The target was a Knr4/Smi1-like domain-containing protein from Chryseobacterium carnipullorum.

Target sequence: MKVYFLPMQTNPSRRRKINSKILKVEEYPKTGKVIHISCDRMSPISPDNMIKLWTEQHIKLSPPATIDLIKATEKIIEFQFPNDFKAFYLTLDGFADWDWTKKMFSIWPLTRIVEEYHNESNKSFIVFADYLINSHHIGFVKGQKGVFKNSGVIPELIAETFLEALFLINSDADILY

Starting binder sequence: SLEELQKKIEEALKAAEDAGELDELKIGNIMLDFYKAAKNQEEKDFTNAMLINSIEEYRRANQ

Structure prediction before any mutation:
Amino acid sequence: MKVYFLPMQTNPSRRRKINSKILKVEEYPKTGKVIHISCDRMSPISPDNMIKLWTEQHIKLSPPATIDLIKATEKIIEFQFPNDFKAFYLTLDGFADWDWTKKMFSIWPLTRIVEEYHNESNKSFIVFADYLINSHHIGFVKGQKGVFKNSGVIPELIAETFLEALFLINSDADILY
Amino acid sequence: SLEELQKKIEEALKAAEDAGELDELKIGNIMLDFYKAAKNQEEKDFTNAMLINSIEEYRRANQ
Repeated sequence: MKVYFLPMQTNPSRRRKINSKILKVEEYPKTGKVIHISCDRMSPISPDNMIKLWTEQHIKLSPPATIDLIKATEKIIEFQFPNDFKAFYLTLDGFADWDWTKKMFSIWPLTRIVEEYHNESNKSFIVFADYLINSHHIGFVKGQKGVFKNSGVIPELIAETFLEALFLINSDADILY
Repeated sequence: SLEELQKKIEEALKAAEDAGELDELKIGNIMLDFYKAAKNQEEKDFTNAMLINSIEEYRRANQ
């Protein structure tokens, strides 16, 4: 059985959850590029599956962002988020109260993204997640496609899309470390 | 003072250990609370350094 990483997630219909299978969420693979299909047909990188996973882990989740908040954020940080990021944040505005996964990755609400942007000297890197209280950052590089890890000077590409990066976080992929 | 902060952190870690609750996530959550309560950047940096060291020590002891 395989988890399909990207092509299944570009499907425009989010109302087709009845045709999806759910993988065993507590058993997400640790590899950065694992493709898996199981008897559950729900995509492991769908926003609904991720929200269910985090709720079951008792992670504090922020209510959905509004489109106006997203647009205001983009203006402040001088960066347009990818469409999958915006679609996700319209369902969930990151983790609340500085909460984090069992592996201590935190996904940031838009307000924290802005706050940290103001605090950072490197305005070219837009952070949306971190590990172990800023031990390294996960985010976007202005003018470049993909999602990057930054633990020092040079960002390293780790995923092609935001949802793929969330899958890496939820599967505790080695590339994140 | 950083000495007072260190003592409070060590007391919290010891209490969790004595209760049989100490693991990586508990260490992380204890340190996150101290980080959020830190008065200035110096206390934040110190708390973060203690977090990293505590996680590394825990992992070494439980390999």

All structures and binding outcomes described here came from computer prediction, and none was measured.

The L25F+N29K change seemed to hurt predicted binding severely. In the starting design, which served as the first reference, these helix 2 residues met a target loop: L25 lay against the target's K102, and N29 hydrogen-bonded to its W100. The variant could not be placed reliably on the target. A bulky ring may have fitted poorly, or lysine may have disrupted the hydrogen bond, but the two effects could not be separated.

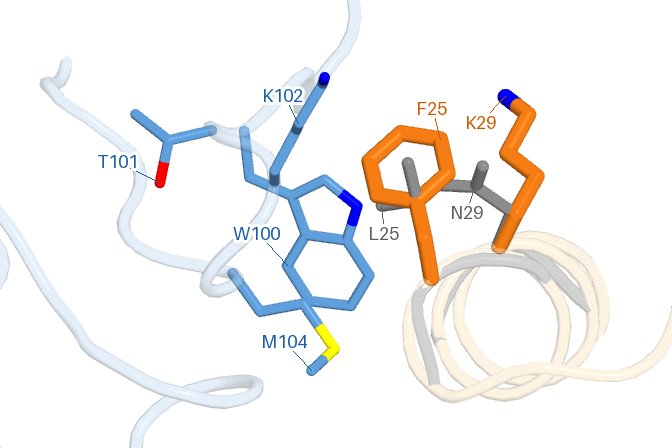
L25F+N29K laid onto the earlier pose near target W100, T101, K102 and M104, with old side chains gray, new ones orange and target residues blue. Only one of the repeated predictions is pictured each time, with dashes for its possible hydrogen bonds; the text counts only contacts that most of the models share.

Under E24K+Y35M, predicted binding was much worse. On helix 2 of the reference, E24 only grazed the target's M104, while Y35 rested against the target's W98 and I133. No dependable bound arrangement emerged. Methionine lacks the flat face that tyrosine offers a tryptophan, although the charge reversal at position 24 could also have contributed.

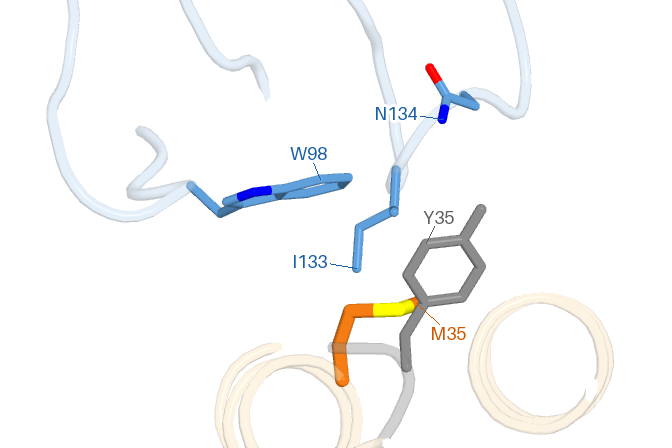
Y35M with target W98, I133 and N134.

Variant E24D+L25G behaved as a badly compromised binder in the prediction, with no trustworthy complex. Aspartate kept the charge of the binder's E24 on a shorter side chain. Glycine removed the side chain that had met the target's K102, and it also tends to destabilize helices, making it the likelier culprit on chemical grounds.

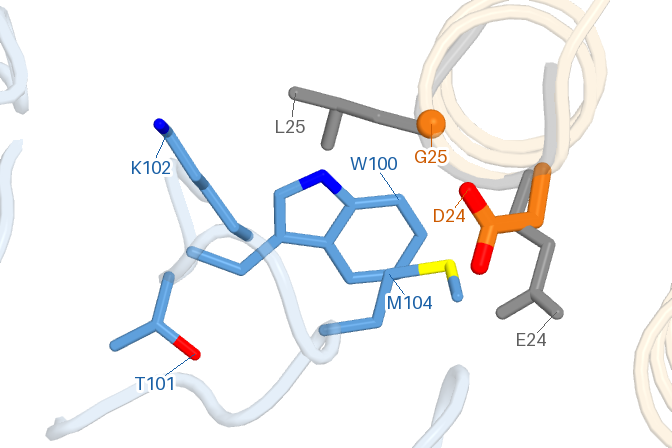
E24D+L25G laid onto the earlier pose near target W100, T101, K102 and M104.

The L32Y+Y35F change appeared to do great harm to modelled binding. The binder's L32 had nestled among the target's W98, W100 and I133, with Y35 one helical turn away. After the replacements, the binder's position was uncertain. Tyrosine may have been too large for the leucine's space, or the hydroxyl removed at position 35 may have mattered.

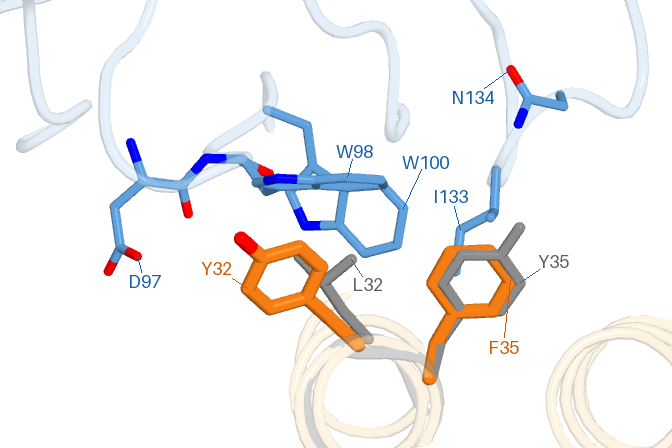
L32Y+Y35F laid onto the earlier pose near target D97, W98, W100, I133 and N134.

With Y35Q+R59I, expected binding was far weaker, and no convincing complex formed. Glutamine replaced the ring that had covered the target's W98 and I133 with a polar amide. On binder helix 3, isoleucine could not supply the hydrogen bond that R59 had made to Y131 on a target strand. Either loss might have been responsible.

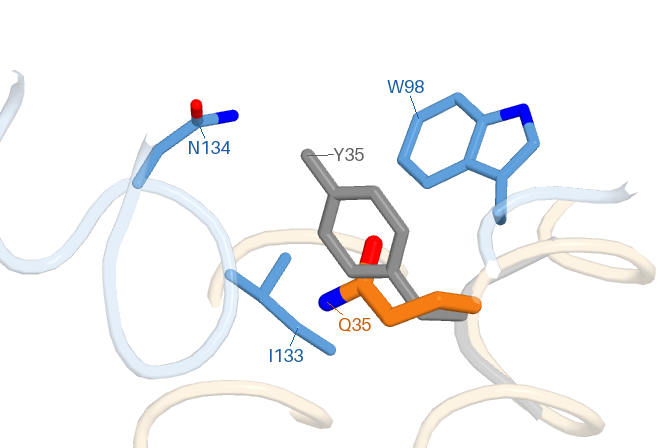
Y35Q laid onto the earlier pose near target W98, I133 and N134.

Variant N48H was predicted to be an improved binder and became the reference. On helix 3, N48 had hydrogen-bonded to the backbone of the target's I133. Histidine kept that bond, added bonds to the target's L132 backbone and S135, and lay against I133. Its ring can both donate and accept hydrogen bonds while offering a flat packing surface, which probably suited this junction of loop and strand. The binder also shifted, bringing its L22 against the target's M1, and its E24 against the target's M104 and into a salt bridge with K103.

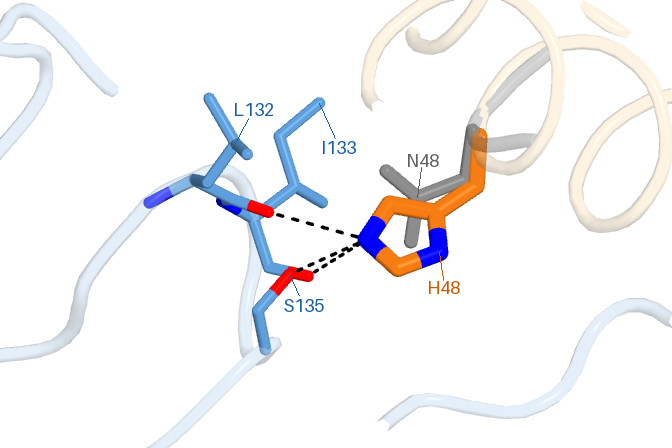
N48H with target L132, I133 and S135, the old binder laid onto the new pose.

The L32V+K36N change seemed highly damaging to predicted binding. In the reference, binder L32 sat among the target's W98, W100 and I133, and binder K36 hydrogen-bonded to the backbone of the target's D97. The variant found no reliable placement. Both new side chains were shorter and less favorable in a helix, so lost reach or a less stable helix 2 could have been the cause.

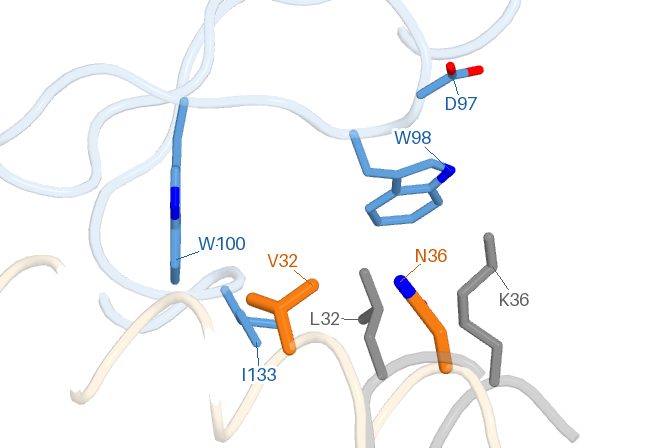
L32V+K36N with target D97, W98, W100 and I133.

Under N53Q+I55L, computed binding was better, and both helix 3 replacements were carried into the new reference. N53 had brushed the target's L6, whereas Q53 made no lasting contact. I55 had lain against the target's M104, and L55 reached L132 as well. As the binder moved, its I52 also met the target's L132, while L22 and E24 gave up their recently gained contacts. Fuller burial of the nonpolar L132 was a plausible explanation, though neither replacement was tested alone.

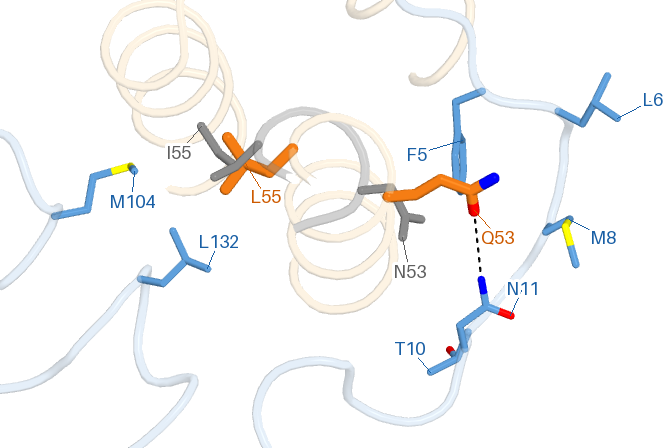
N53Q+I55L with target F5, L6, M8, T10, N11, M104 and L132.

Variant L25N behaved as a much poorer binder in the model. Leucine had rested against the target's K102, but asparagine only skimmed T101 and K102, and the binder shifted. A lysine has a long hydrocarbon stem beneath its charged tip, which probably explained why leucine suited this spot better than a short polar residue.

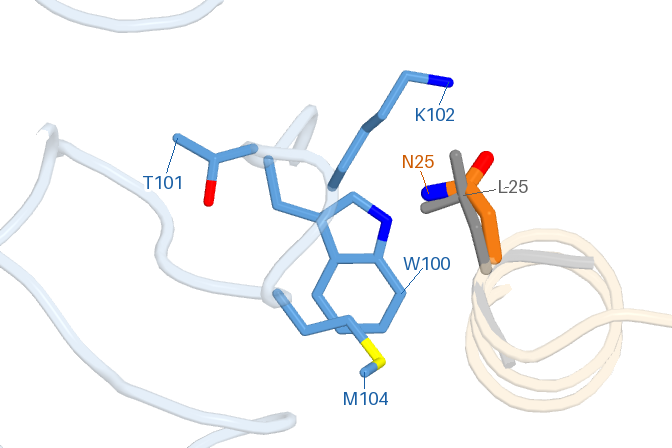
L25N with target W100, T101, K102 and M104.

The E24D change seemed to do nothing to predicted binding and was not kept. Despite some movement of the binder, aspartate grazed the target's M104 just as glutamate had. This pointed to L25G as the damaging half of E24D+L25G, although that pair was tested on an earlier reference.

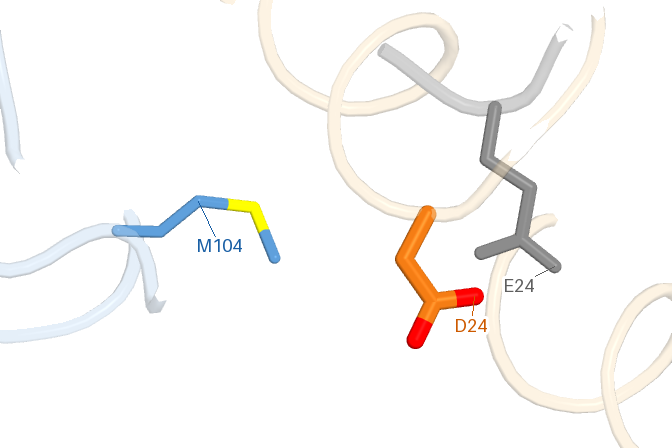
E24D with target M104.

Under G28V, modelled binding was worse. G28, on helix 2, had made only faint contact with the target's W100 and M104. Valine pressed against both, plus L132 and I133, and in the altered pose binder L25 reached target W100 and binder Y35 hydrogen-bonded to target N134. However, the binder's N29 and L32 lost their hold on W100, and its K36 lost the bond to the target's D97 backbone. The added side chain apparently acted as a wedge, making new contacts at the expense of more useful ones.

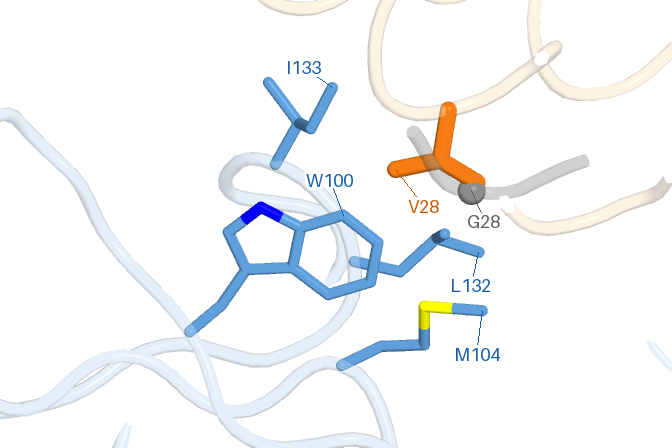
G28V with target W100, M104, L132 and I133.

Variant M31A+K36L came out as a stronger predicted binder and took over as the reference. Both positions lay on helix 2, where neither M31 nor A31 kept a steady contact with the target. K36 had formed a salt bridge and a backbone hydrogen bond with the target's D97. Leucine gave these up and, with a shift in pose, settled against the target's W98. Covering a tryptophan may have been worth more than polar bonds that compete with water, but a contribution from the helix-favoring alanine could not be excluded.

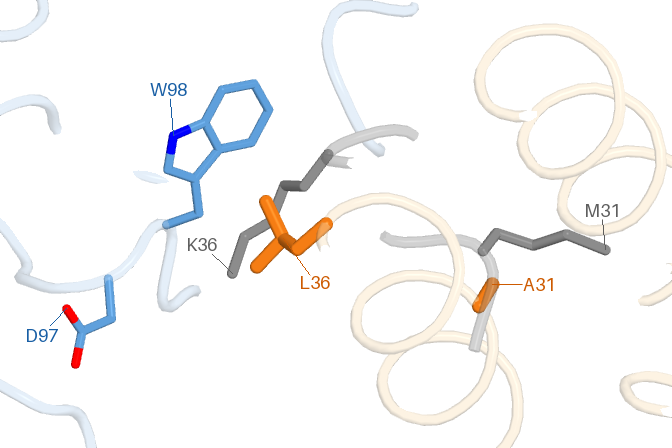
M31A+K36L with target D97 and W98.

The Q6R+H48R change appeared to weaken predicted binding greatly. Binder position 6, on helix 1, had no lasting target contact before or after. R48 kept hydrogen bonds to the target's I133 backbone and S135, but lost the bond to L132 and the histidine's close fit against I133 and S135. The binder moved, and its I52 left the target's L132. These losses suggested that a long, flexible side chain was a poor substitute for the ring.

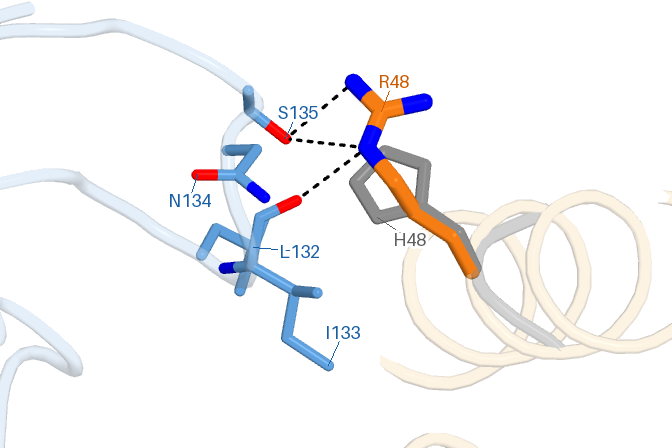
H48R with target L132, I133, N134 and S135, the old binder laid onto the new pose.

With Q6L+Q53Y, computed binding was far worse, and the complex could not be modelled with confidence. Neither binder glutamine had been in steady contact with the target, so the contacts did not explain this result.

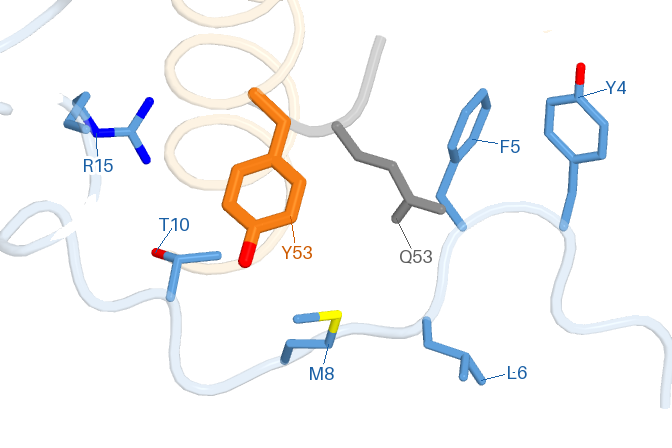
Q53Y laid onto the earlier pose near target Y4, F5, L6, M8, T10 and R15.

Variant G28Y was predicted to be a severely compromised binder. Like valine, tyrosine met the target's W100, M104, L132 and I133 and displaced the binder. Again L25 gained contact with target W100 and Y35 bonded to target N134, while N29 and L32 lost W100. The heavier penalty for the larger residue supported the idea that helix 2 needed to lie close to the target here.

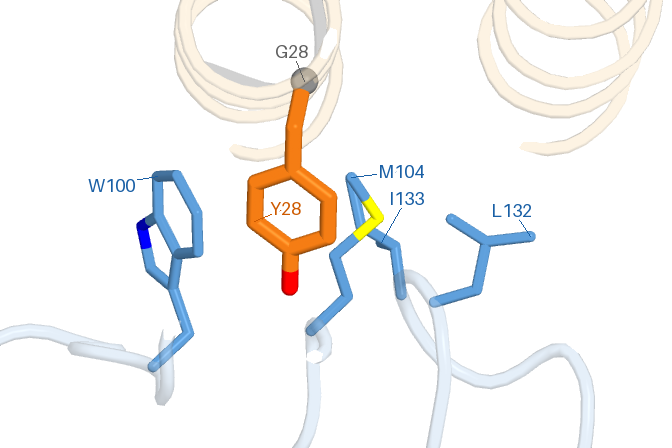
G28Y with target W100, M104, L132 and I133, the old binder laid onto the new pose.

The Q6I+H48S change seemed to hurt expected binding a great deal. Binder position 6 again made no stable contact. Serine only brushed the target's I133 and kept none of the histidine's hydrogen bonds, and binder I52 slipped off target L132. Serine was probably too short to span the gap, although the replacement at position 6 was not tested separately.

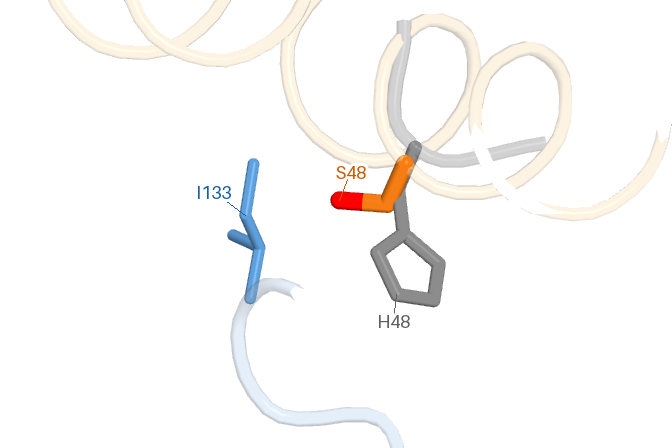
H48S with target I133, the old binder laid onto the new pose.

Under I52V+L55V, predicted binding was worse. On helix 3, V52 still touched the target's L132, but V55 reached only M104, whereas leucine had covered both. The pose changed and binder E24 regained its salt bridge with target K103, which did not compensate. The smaller side chains probably left this nonpolar patch less well filled.

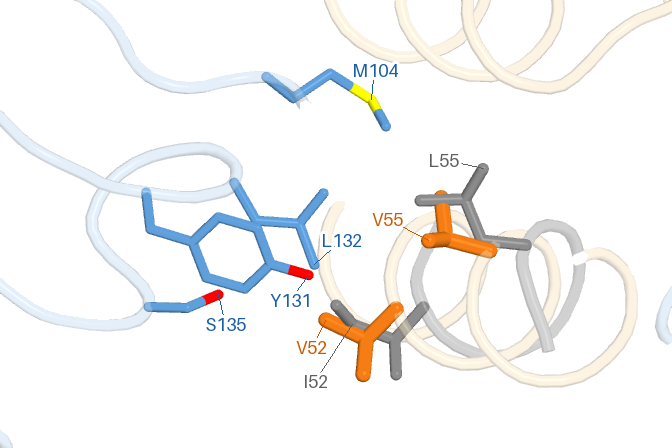
I52V+L55V with target M104, Y131, L132 and S135, the old binder laid onto the new pose.

Variant Q6M+N29M behaved as a far weaker binder in the prediction and had no dependable placement. Binder Q6 had held no steady contact, while N29 had hydrogen-bonded to the target's W100. Methionine is a poor hydrogen-bond partner, so losing that bond was a reasonable suspect, though the pairing left this unproven.

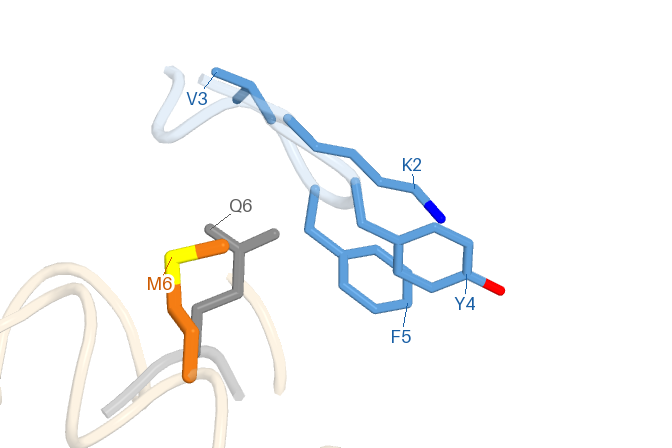
Q6M laid onto the earlier pose near target K2, V3, Y4 and F5.

The L25A change seemed to hurt predicted binding severely, leaving no credible complex. Alanine is nonpolar and favors helices, but it is probably too short to reach the target's K102 as leucine did. Together with L25N, this suggested that the position needed both length and nonpolar character.

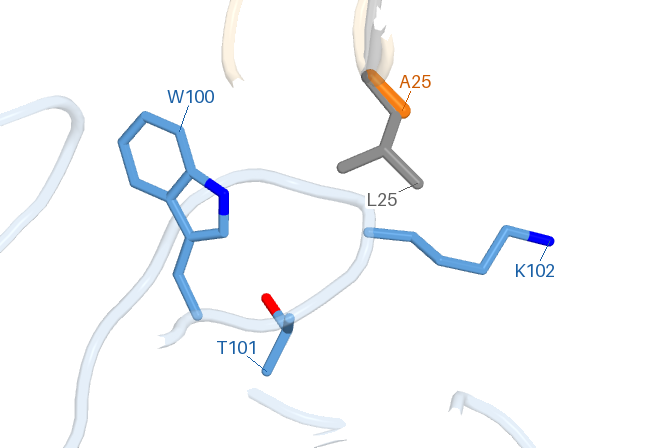
L25A laid onto the earlier pose near target W100, T101 and K102.

The best design overall was the last reference, carrying M31A+K36L+N48H+N53Q+I55L. It was predicted to bind far better than the starting design, with a confidently modelled interface.

Final binder sequence: SLEELQKKIEEALKAAEDAGELDELKIGNIALDFYLAAKNQEEKDFTHAMLIQSLEEYRRANQ

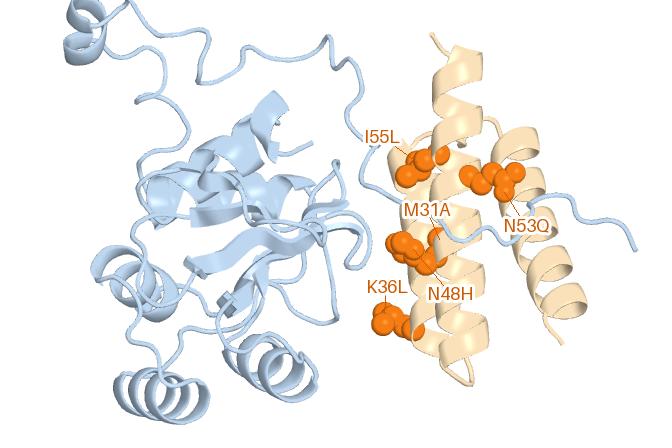
The whole final complex, with the target pale blue, the binder pale orange and side chains that differ from the start as orange spheres.

The predictions favored a largely nonpolar interface, anchored by a few well-placed hydrogen bonds. On binder helix 2, they favored L25 against the target's K102 and glycine at position 28, which left room for N29 to bond to the target's W100. The binder's L32, Y35 and L36 covered the target's W98, with L32 and Y35 also meeting I133. Evidence for positions 29, 32, 35 and 36 came from paired replacements and was therefore less certain.

On helix 3, the predictions favored histidine at position 48, combining a flat ring with hydrogen bonds to the target's L132 and I133 backbone and to S135. They also favored full-sized aliphatic residues at binder positions 51, 52 and 55, gathered around the target's L132 and reaching I133 and M104. Salt bridges to the target's D97 and K103 appeared dispensable. The changes to avoid, by these predictions, were small or polar residues at binder position 25, added bulk at 28, and, more tentatively, arginine or serine at 48 and shorter side chains at 52 and 55.